User: A tryptophan on a strand of the target sits amid aromatic, methionine and acidic side chains. The protein is the ribosomal silencing factor RsfS from Alphaproteobacteria, and the design is a 76-residue minibinder.

Target sequence: MSDRILALTLTSLDQDKAEDVVSINLRGKSSMADHMVVCSGRSTRQVAAISEKLVERLKAELGVACKVEGKGQGDWVLIDTGDVVVHVFRPEVREFYQLEKMWMTPAAQA

Starting binder: SLPVNPKTAVAPSRRYLRRVKSRPIKNAKDKALMREMVNQWIGKYRALARRTKSPKDRKALEEAIKLGQELLKELQ

The two are predicted to dock like this:
Amino acid sequence: MSDRILALTLTSLDQDKAEDVVSINLRGKSSMADHMVVCSGRSTRQVAAISEKLVERLKAELGVACKVEGKGQGDWVLIDTGDVVVHVFRPEVREFYQLEKMWMTPAAQA
Amino acid sequence: SLPVNPKTAVAPSRRYLRRVKSRPIKNAKDKALMREMVNQWIGKYRALARRTKSPKDRKALEEAIKLGQELLKELQ
């Protein structure tokens, strides 16, 4: 199931033109999830649209209900499917947190 | 203005806290990396709280700091 969720997630992000998509396999690195996906939307409106479409597609295609945080502001939306955690950021917010760098090889060797 | 929206600053800490409680990190190296990330977030929240003039924004950042501190306790 996590591989199907990841594949649909990446397809959905591509269809809605999410930018700088990074997928990190967390198996063997963290027990928090199987995969973490990080991407950017160019505006608060695009961040919201990318997030809404992803949630809709996961429900429609795979019957997966997501827990969503931060959707009202459009700066950073967290979409939790269980095994796959998706972060949709405005670029300046993504740089602020640098979330993906903690696990990226070899950048994760801080 | 602030580089992040204070009202959304709690989301990553809240989600990770719930996940750590339900799926504890057993690997000491992974635990240390997560602690480092959370400490960096807390530092950034404190810096933003010093810059903001809005009481609502300051309170939201203080809530994010509290959640980060709880997450650190779970990562000990």

How do they meet?

Advisor: The complexes are computer models, so every structure and outcome here is predicted rather than measured. The binder's first helix crosses that tryptophan, target Trp76, and reaches target Asp80 and Met32. Its second helix lies along target Phe96, Tyr97, Leu99 and Met102.

User: Binder Pro12, in the first helix, touches target Trp76, and binder Leu48, in the second, touches target Phe96. What does p.Pro12Leu + p.Leu48Ile do?

Advisor: The modelled interface improves greatly, and this mutant becomes the current lead. Binder Leu12 reaches target Tyr97 as well as Trp76, while binder Ile48 stays against target Phe96. Leucine plausibly fills the space between the rings and suits a helix better than proline, but neither replacement can be credited alone.

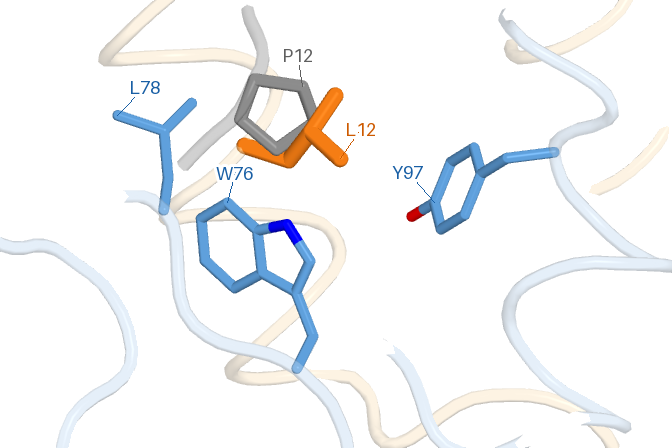
Binder p.Pro12Leu is shown with target Trp76, Leu78 and Tyr97, the old side chain gray, the new one orange and the target residues blue. The close-ups each come from a single predicted structure, whose polar contacts are dashed; the text follows the consensus of the predictions, so the two can differ.

User: In the current lead, binder Tyr16 touches target Met32 and hydrogen-bonds to target His87. What about p.Tyr16Phe?

Advisor: It comes out ahead in the prediction and is carried forward. The ring keeps both neighbors and adds target Leu99, though the hydrogen bond goes. This largely nonpolar spot may not repay the cost of stripping water from a hydroxyl.

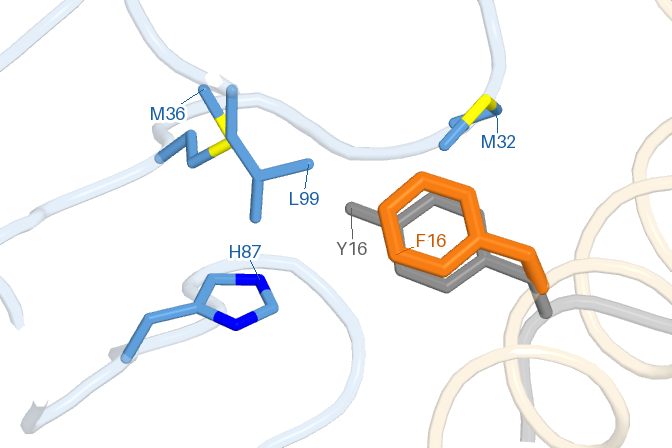
Binder p.Tyr16Phe is shown among target Met32, Met36, His87 and Leu99.

User: Binder Trp41, in the second helix, rests on target Tyr97 and Leu99 and bonds to the former's backbone. What if it changes while position 16 reverts, in p.Phe16Tyr + p.Trp41Val?

Advisor: This mutant is far less likely to bind, by the model. The tyrosine regains its bond to target His87, and the valine touches only target Tyr97. Tyrosine already trails phenylalanine here; valine, small and poorly suited to helices, may add to the cost.

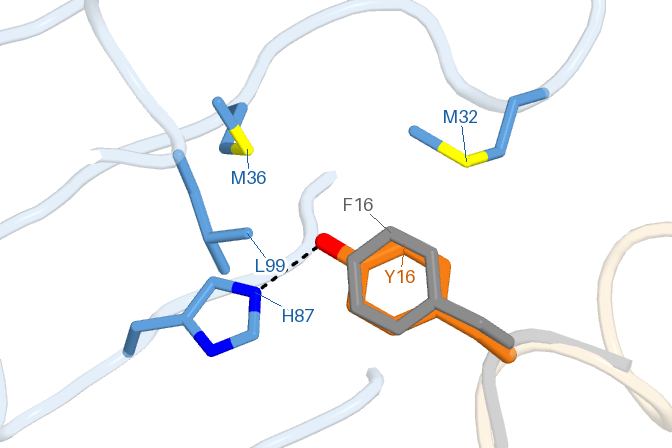
Binder p.Phe16Tyr appears with target Met32, His87 and Leu99.

User: Binder Met37 lies against target Leu99 and Met102. How does p.Met37Trp fare?

Advisor: The modelled interface deteriorates sharply. Tryptophan keeps both contacts and bonds to the backbone of target Tyr97, but on the other helix binder Thr8 loses target Asp75 and binder Lys7 loses target Gln73. The bulky double ring may shift how the binder sits.

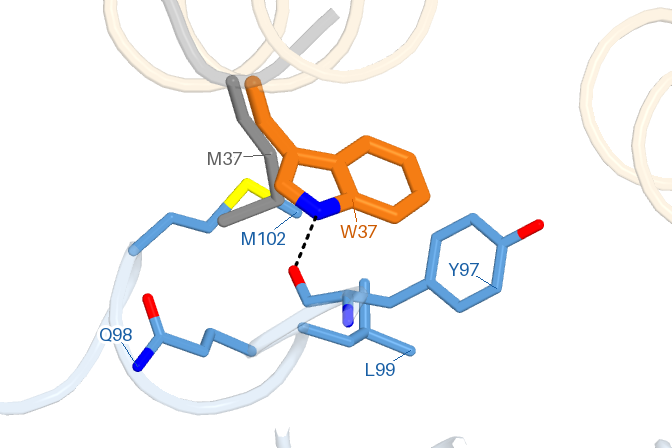
Binder p.Met37Trp is drawn beside target Tyr97, Leu99 and Met102.

User: Binder Val4, in the opening loop, touches target Phe96 and Tyr97. Binder Thr8 touches target Trp76 and hydrogen-bonds to target Asp75. What follows from p.Val4Pro + p.Thr8Asp?

Advisor: The pair is computed to be strongly unfavorable. Proline keeps the aromatic contacts, but aspartate gives up threonine's and puts a negative charge near target Asp75, which also loses its bond to the backbone of binder Asn5. Repulsion is a likely cause, although proline may contribute.

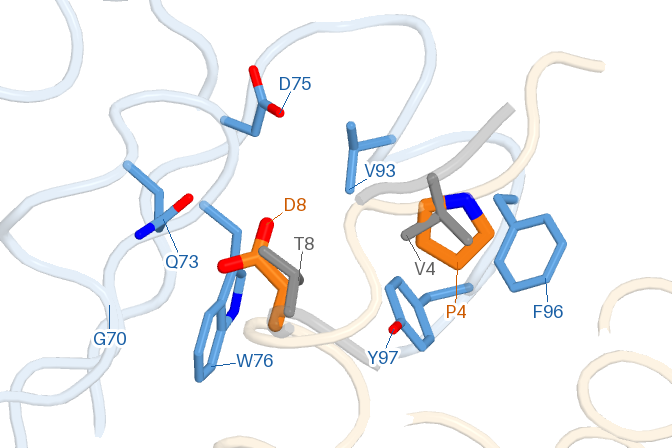
Binder p.Val4Pro + p.Thr8Asp is shown with target Asp75, Trp76, Phe96 and Tyr97.

User: Binder Asp30, early in the second helix, touches target Lys29 and hydrogen-bonds to target Ser30 and Trp103. And p.Asp30Ala?

Advisor: It falls far behind in the prediction. The model cannot place this mutant reliably, so its contacts are unknown. Alanine's side chain cannot accept hydrogen bonds, which suggests that the aspartate anchors this end of the interface.

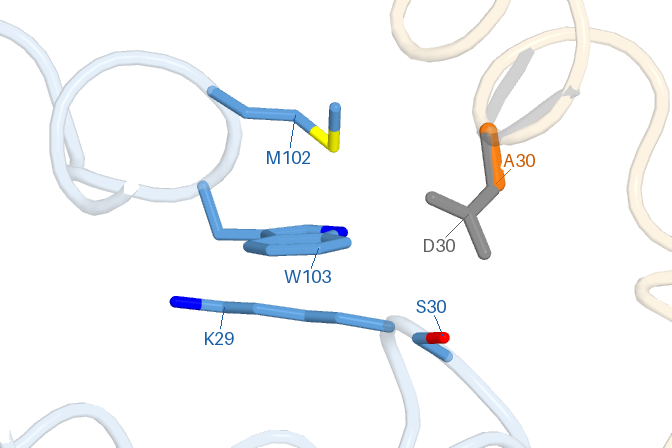
Binder p.Asp30Ala is overlaid on the earlier design's pose, near target Lys29, Ser30 and Trp103.

User: Binder Arg15, in the first helix, touches target Leu78 and forms a salt bridge with target Asp80. What happens with p.Arg15Trp?

Advisor: The mutant is more likely to bind, by the model, and becomes the current lead. Tryptophan spreads over target Glu69, Leu78, Asp80 and Val85 and hydrogen-bonds to that aspartate. It probably covers the strands' nonpolar surface better while still giving the acid a partner.

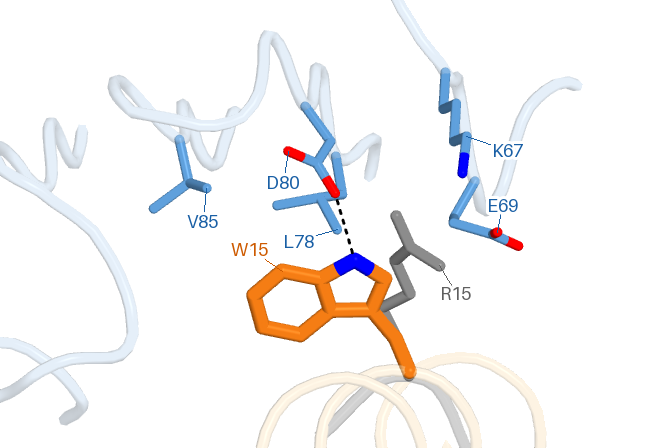
Binder p.Arg15Trp appears with target Glu69, Leu78, Asp80 and Val85.

User: Binder Lys44 and Ile48 both touch target Phe96, and the lysine bonds to its backbone. What about p.Lys44Arg + p.Ile48Arg?

Advisor: The prediction is about level, so the current lead stays. Binder Arg44 keeps the ring contact without the bond, and binder Arg48 finds no lasting partner. New contacts from the binder's opening loop to target Glu92, Val93 and Phe96 may offset the losses.

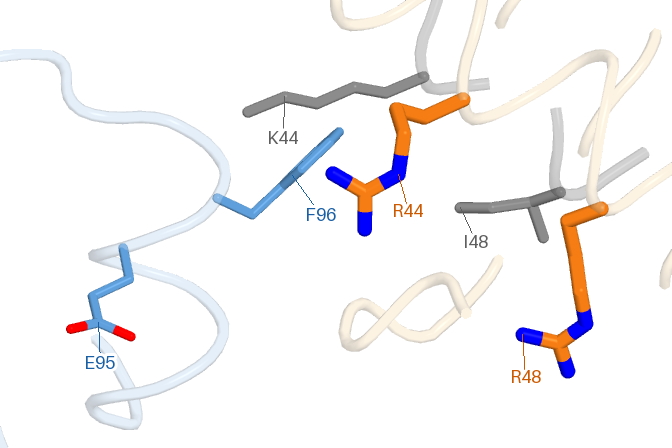
Binder p.Lys44Arg + p.Ile48Arg is drawn beside target Glu95 and Phe96.

User: With binder Thr8 bonded to target Asp75, and binder Lys44 to target Phe96, what does p.Thr8Phe + p.Lys44Val do?

Advisor: The modelled interface deteriorates greatly. Phenylalanine touches target Gly70, Gln73, Asp75 and Trp76, and valine still meets target Phe96, but both hydrogen bonds vanish, as do those from binder Asn5 and Trp41. Wider contact apparently fails to compensate, though the blame cannot be divided between the replacements.

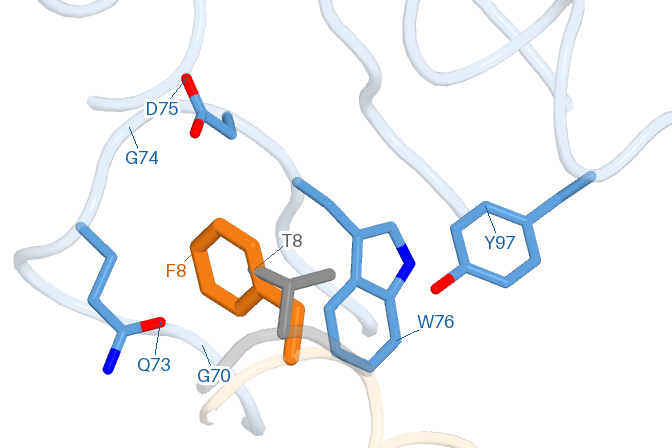
Binder p.Thr8Phe is shown with target Gly70, Gln73, Asp75 and Trp76.

User: Back at binder Met37, against target Leu99 and Met102, how does p.Met37Tyr compare?

Advisor: It is computed to be roughly neutral and is not kept. Tyrosine holds target Met102 and trades target Leu99 for Lys101. Unlike tryptophan, it leaves the first helix's contacts intact, perhaps because a single ring is easier to accommodate.

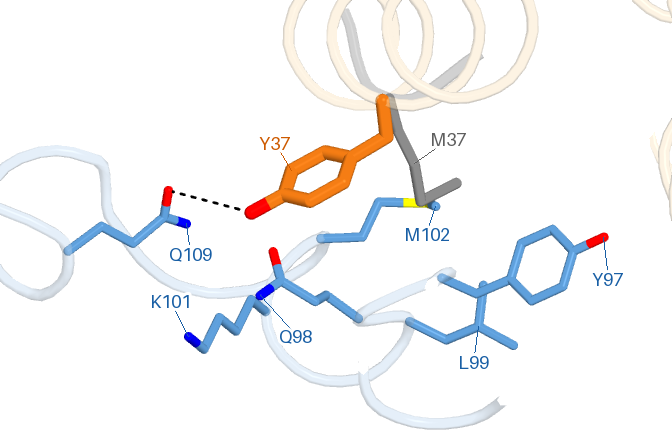
Binder p.Met37Tyr appears near target Leu99, Lys101 and Met102.

User: Binder Leu12 sits against target Trp76 and Tyr97. What comes of p.Leu12Phe?

Advisor: Binding is about as likely as before, by the model, and leucine stays. The ring keeps both contacts and reaches target Phe89, so the pocket seems to have spare room that brings little reward when filled.

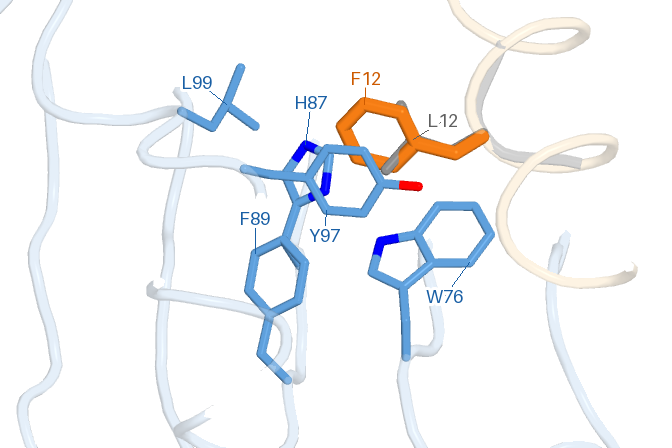
Binder p.Leu12Phe is drawn among target Trp76, Phe89 and Tyr97.

User: And p.Leu12Tyr, replacing the same leucine beside those two target rings?

Advisor: It ties approximately with the current lead in the prediction and is not adopted. Tyrosine also meets target Trp76, Phe89 and Tyr97, with no hydrogen bond to the target. Leucine probably supplies most of the useful packing already.

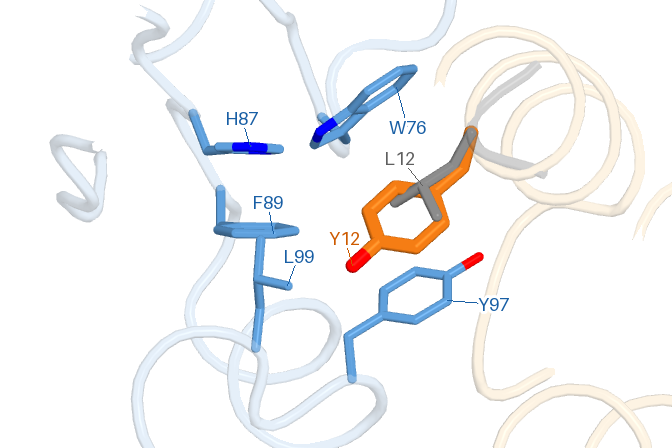
Binder p.Leu12Tyr is shown with target Trp76, Phe89 and Tyr97.

User: Binder Leu33, in the second helix, touches target Met102. What does p.Leu33Phe change?

Advisor: The modelled interface holds steady, and the current lead stands. Phenylalanine meets the same methionine, suggesting that either nonpolar side chain serves.

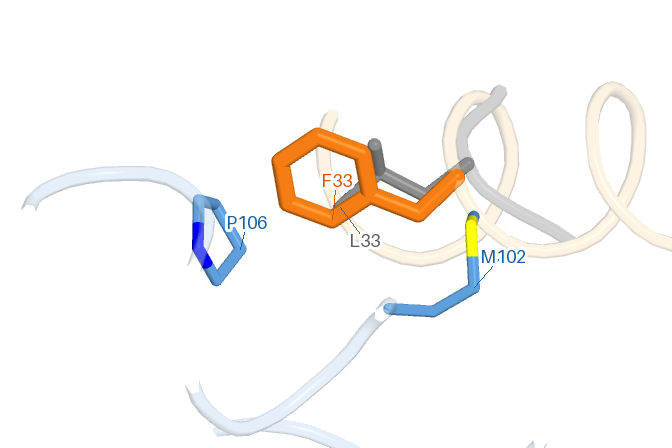
Binder p.Leu33Phe appears beside target Met102 and Pro106.

User: Binder Pro3 rests on target Phe96, and binder Thr8 on target Asp75 and Trp76. How about p.Pro3Asn + p.Thr8Lys?

Advisor: This mutant comes out far behind in the prediction. Asparagine touches target Glu92 instead, while lysine forms a salt bridge with target Asp75 and bonds to the backbones of target Gly70 and Trp76. Those attractive contacts do not explain the result. Losing proline's rigidity or threonine's compact fit might.

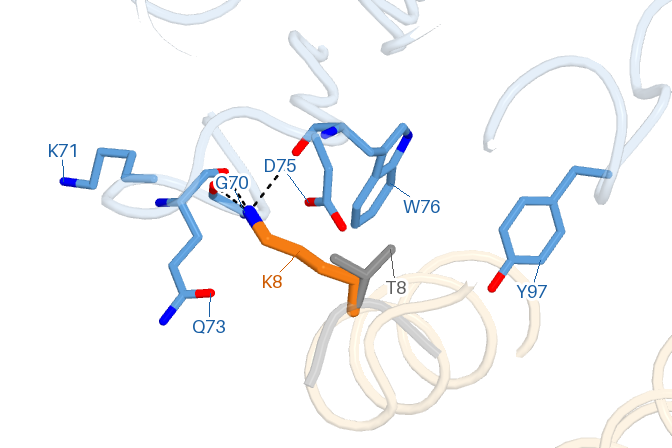
Binder p.Thr8Lys is drawn with target Gly70, Asp75 and Trp76.

User: Binder Trp41 touches target Leu99 and Tyr97, bonding to the latter's backbone. What is the effect of p.Trp41Ile?

Advisor: The prediction hardly moves, and tryptophan is retained. Isoleucine touches only target Tyr97, so the large ring and its bond appear dispensable. Valine makes that same lone contact, so these losses alone are unlikely to explain the earlier double mutant's large drop.

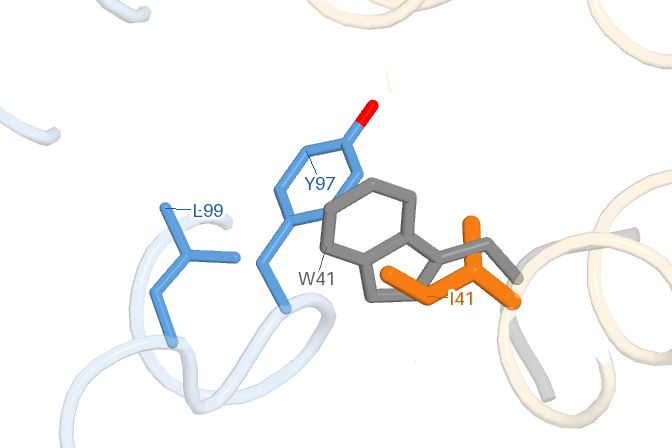
Binder p.Trp41Ile is shown beside target Tyr97 and Leu99.

User: Binder Ala11, in the first helix, touches target Trp76, and binder Leu33 touches target Met102. What about p.Ala11Trp + p.Leu33Tyr?

Advisor: Together they are computed to be highly unfavorable. Both keep their neighbors, with tryptophan adding target Glu69, Gly70 and Leu78, and tyrosine adding target Pro106. The contacts offer no clear cause. Crowding beside binder Trp15 is possible, but the tyrosine cannot be excluded.

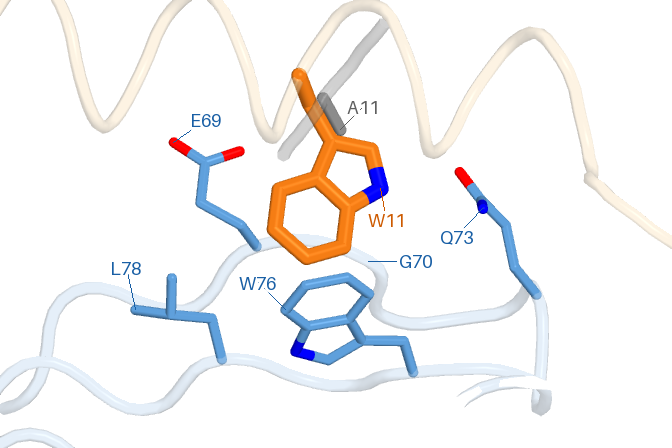
Binder p.Ala11Trp appears with target Glu69, Gly70, Trp76 and Leu78.

User: Which design is best overall?

Advisor: The one carrying p.Pro12Leu + p.Arg15Trp + p.Tyr16Phe + p.Leu48Ile. It comes out far ahead of the start in the prediction, with a confidently modelled interface.

Final binder: SLPVNPKTAVALSRWFLRRVKSRPIKNAKDKALMREMVNQWIGKYRAIARRTKSPKDRKALEEAIKLGQELLKELQ

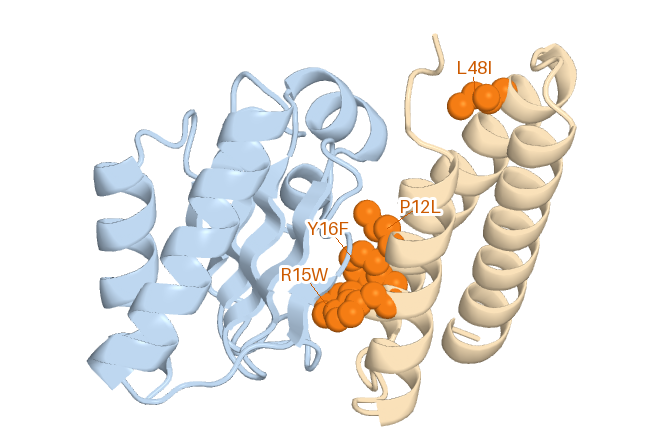
The whole final complex shows the target in pale blue and the binder in pale orange, with side chains that differ from the start as orange spheres.

User: What does this target want from a binder?

Advisor: The predictions favor a nonpolar face on the binder's first helix: leucine or a single aromatic ring at 12 against target Trp76 and Tyr97, tryptophan at 15 across target Leu78 and Val85, and phenylalanine at 16 beside target Met32 and Leu99.

They also favor polar anchors around that face, most clearly binder Asp30, bonded to target Ser30 and Trp103. Binder Thr8 seems worth keeping, although its replacements all come paired with others. Binder Arg19 and Arg23 form modelled salt bridges with target Asp80 and Asp83, but no mutant tests them.

The second helix covers target Phe96, Tyr97, Leu99 and Met102 with mostly nonpolar side chains, and tolerates phenylalanine at 33, tyrosine at 37 or isoleucine at 41. The predictions argue against alanine at binder position 30, tryptophan at 37 and a hydroxyl on the ring at 16, and less certainly against negative charge at 8 or great bulk at 11.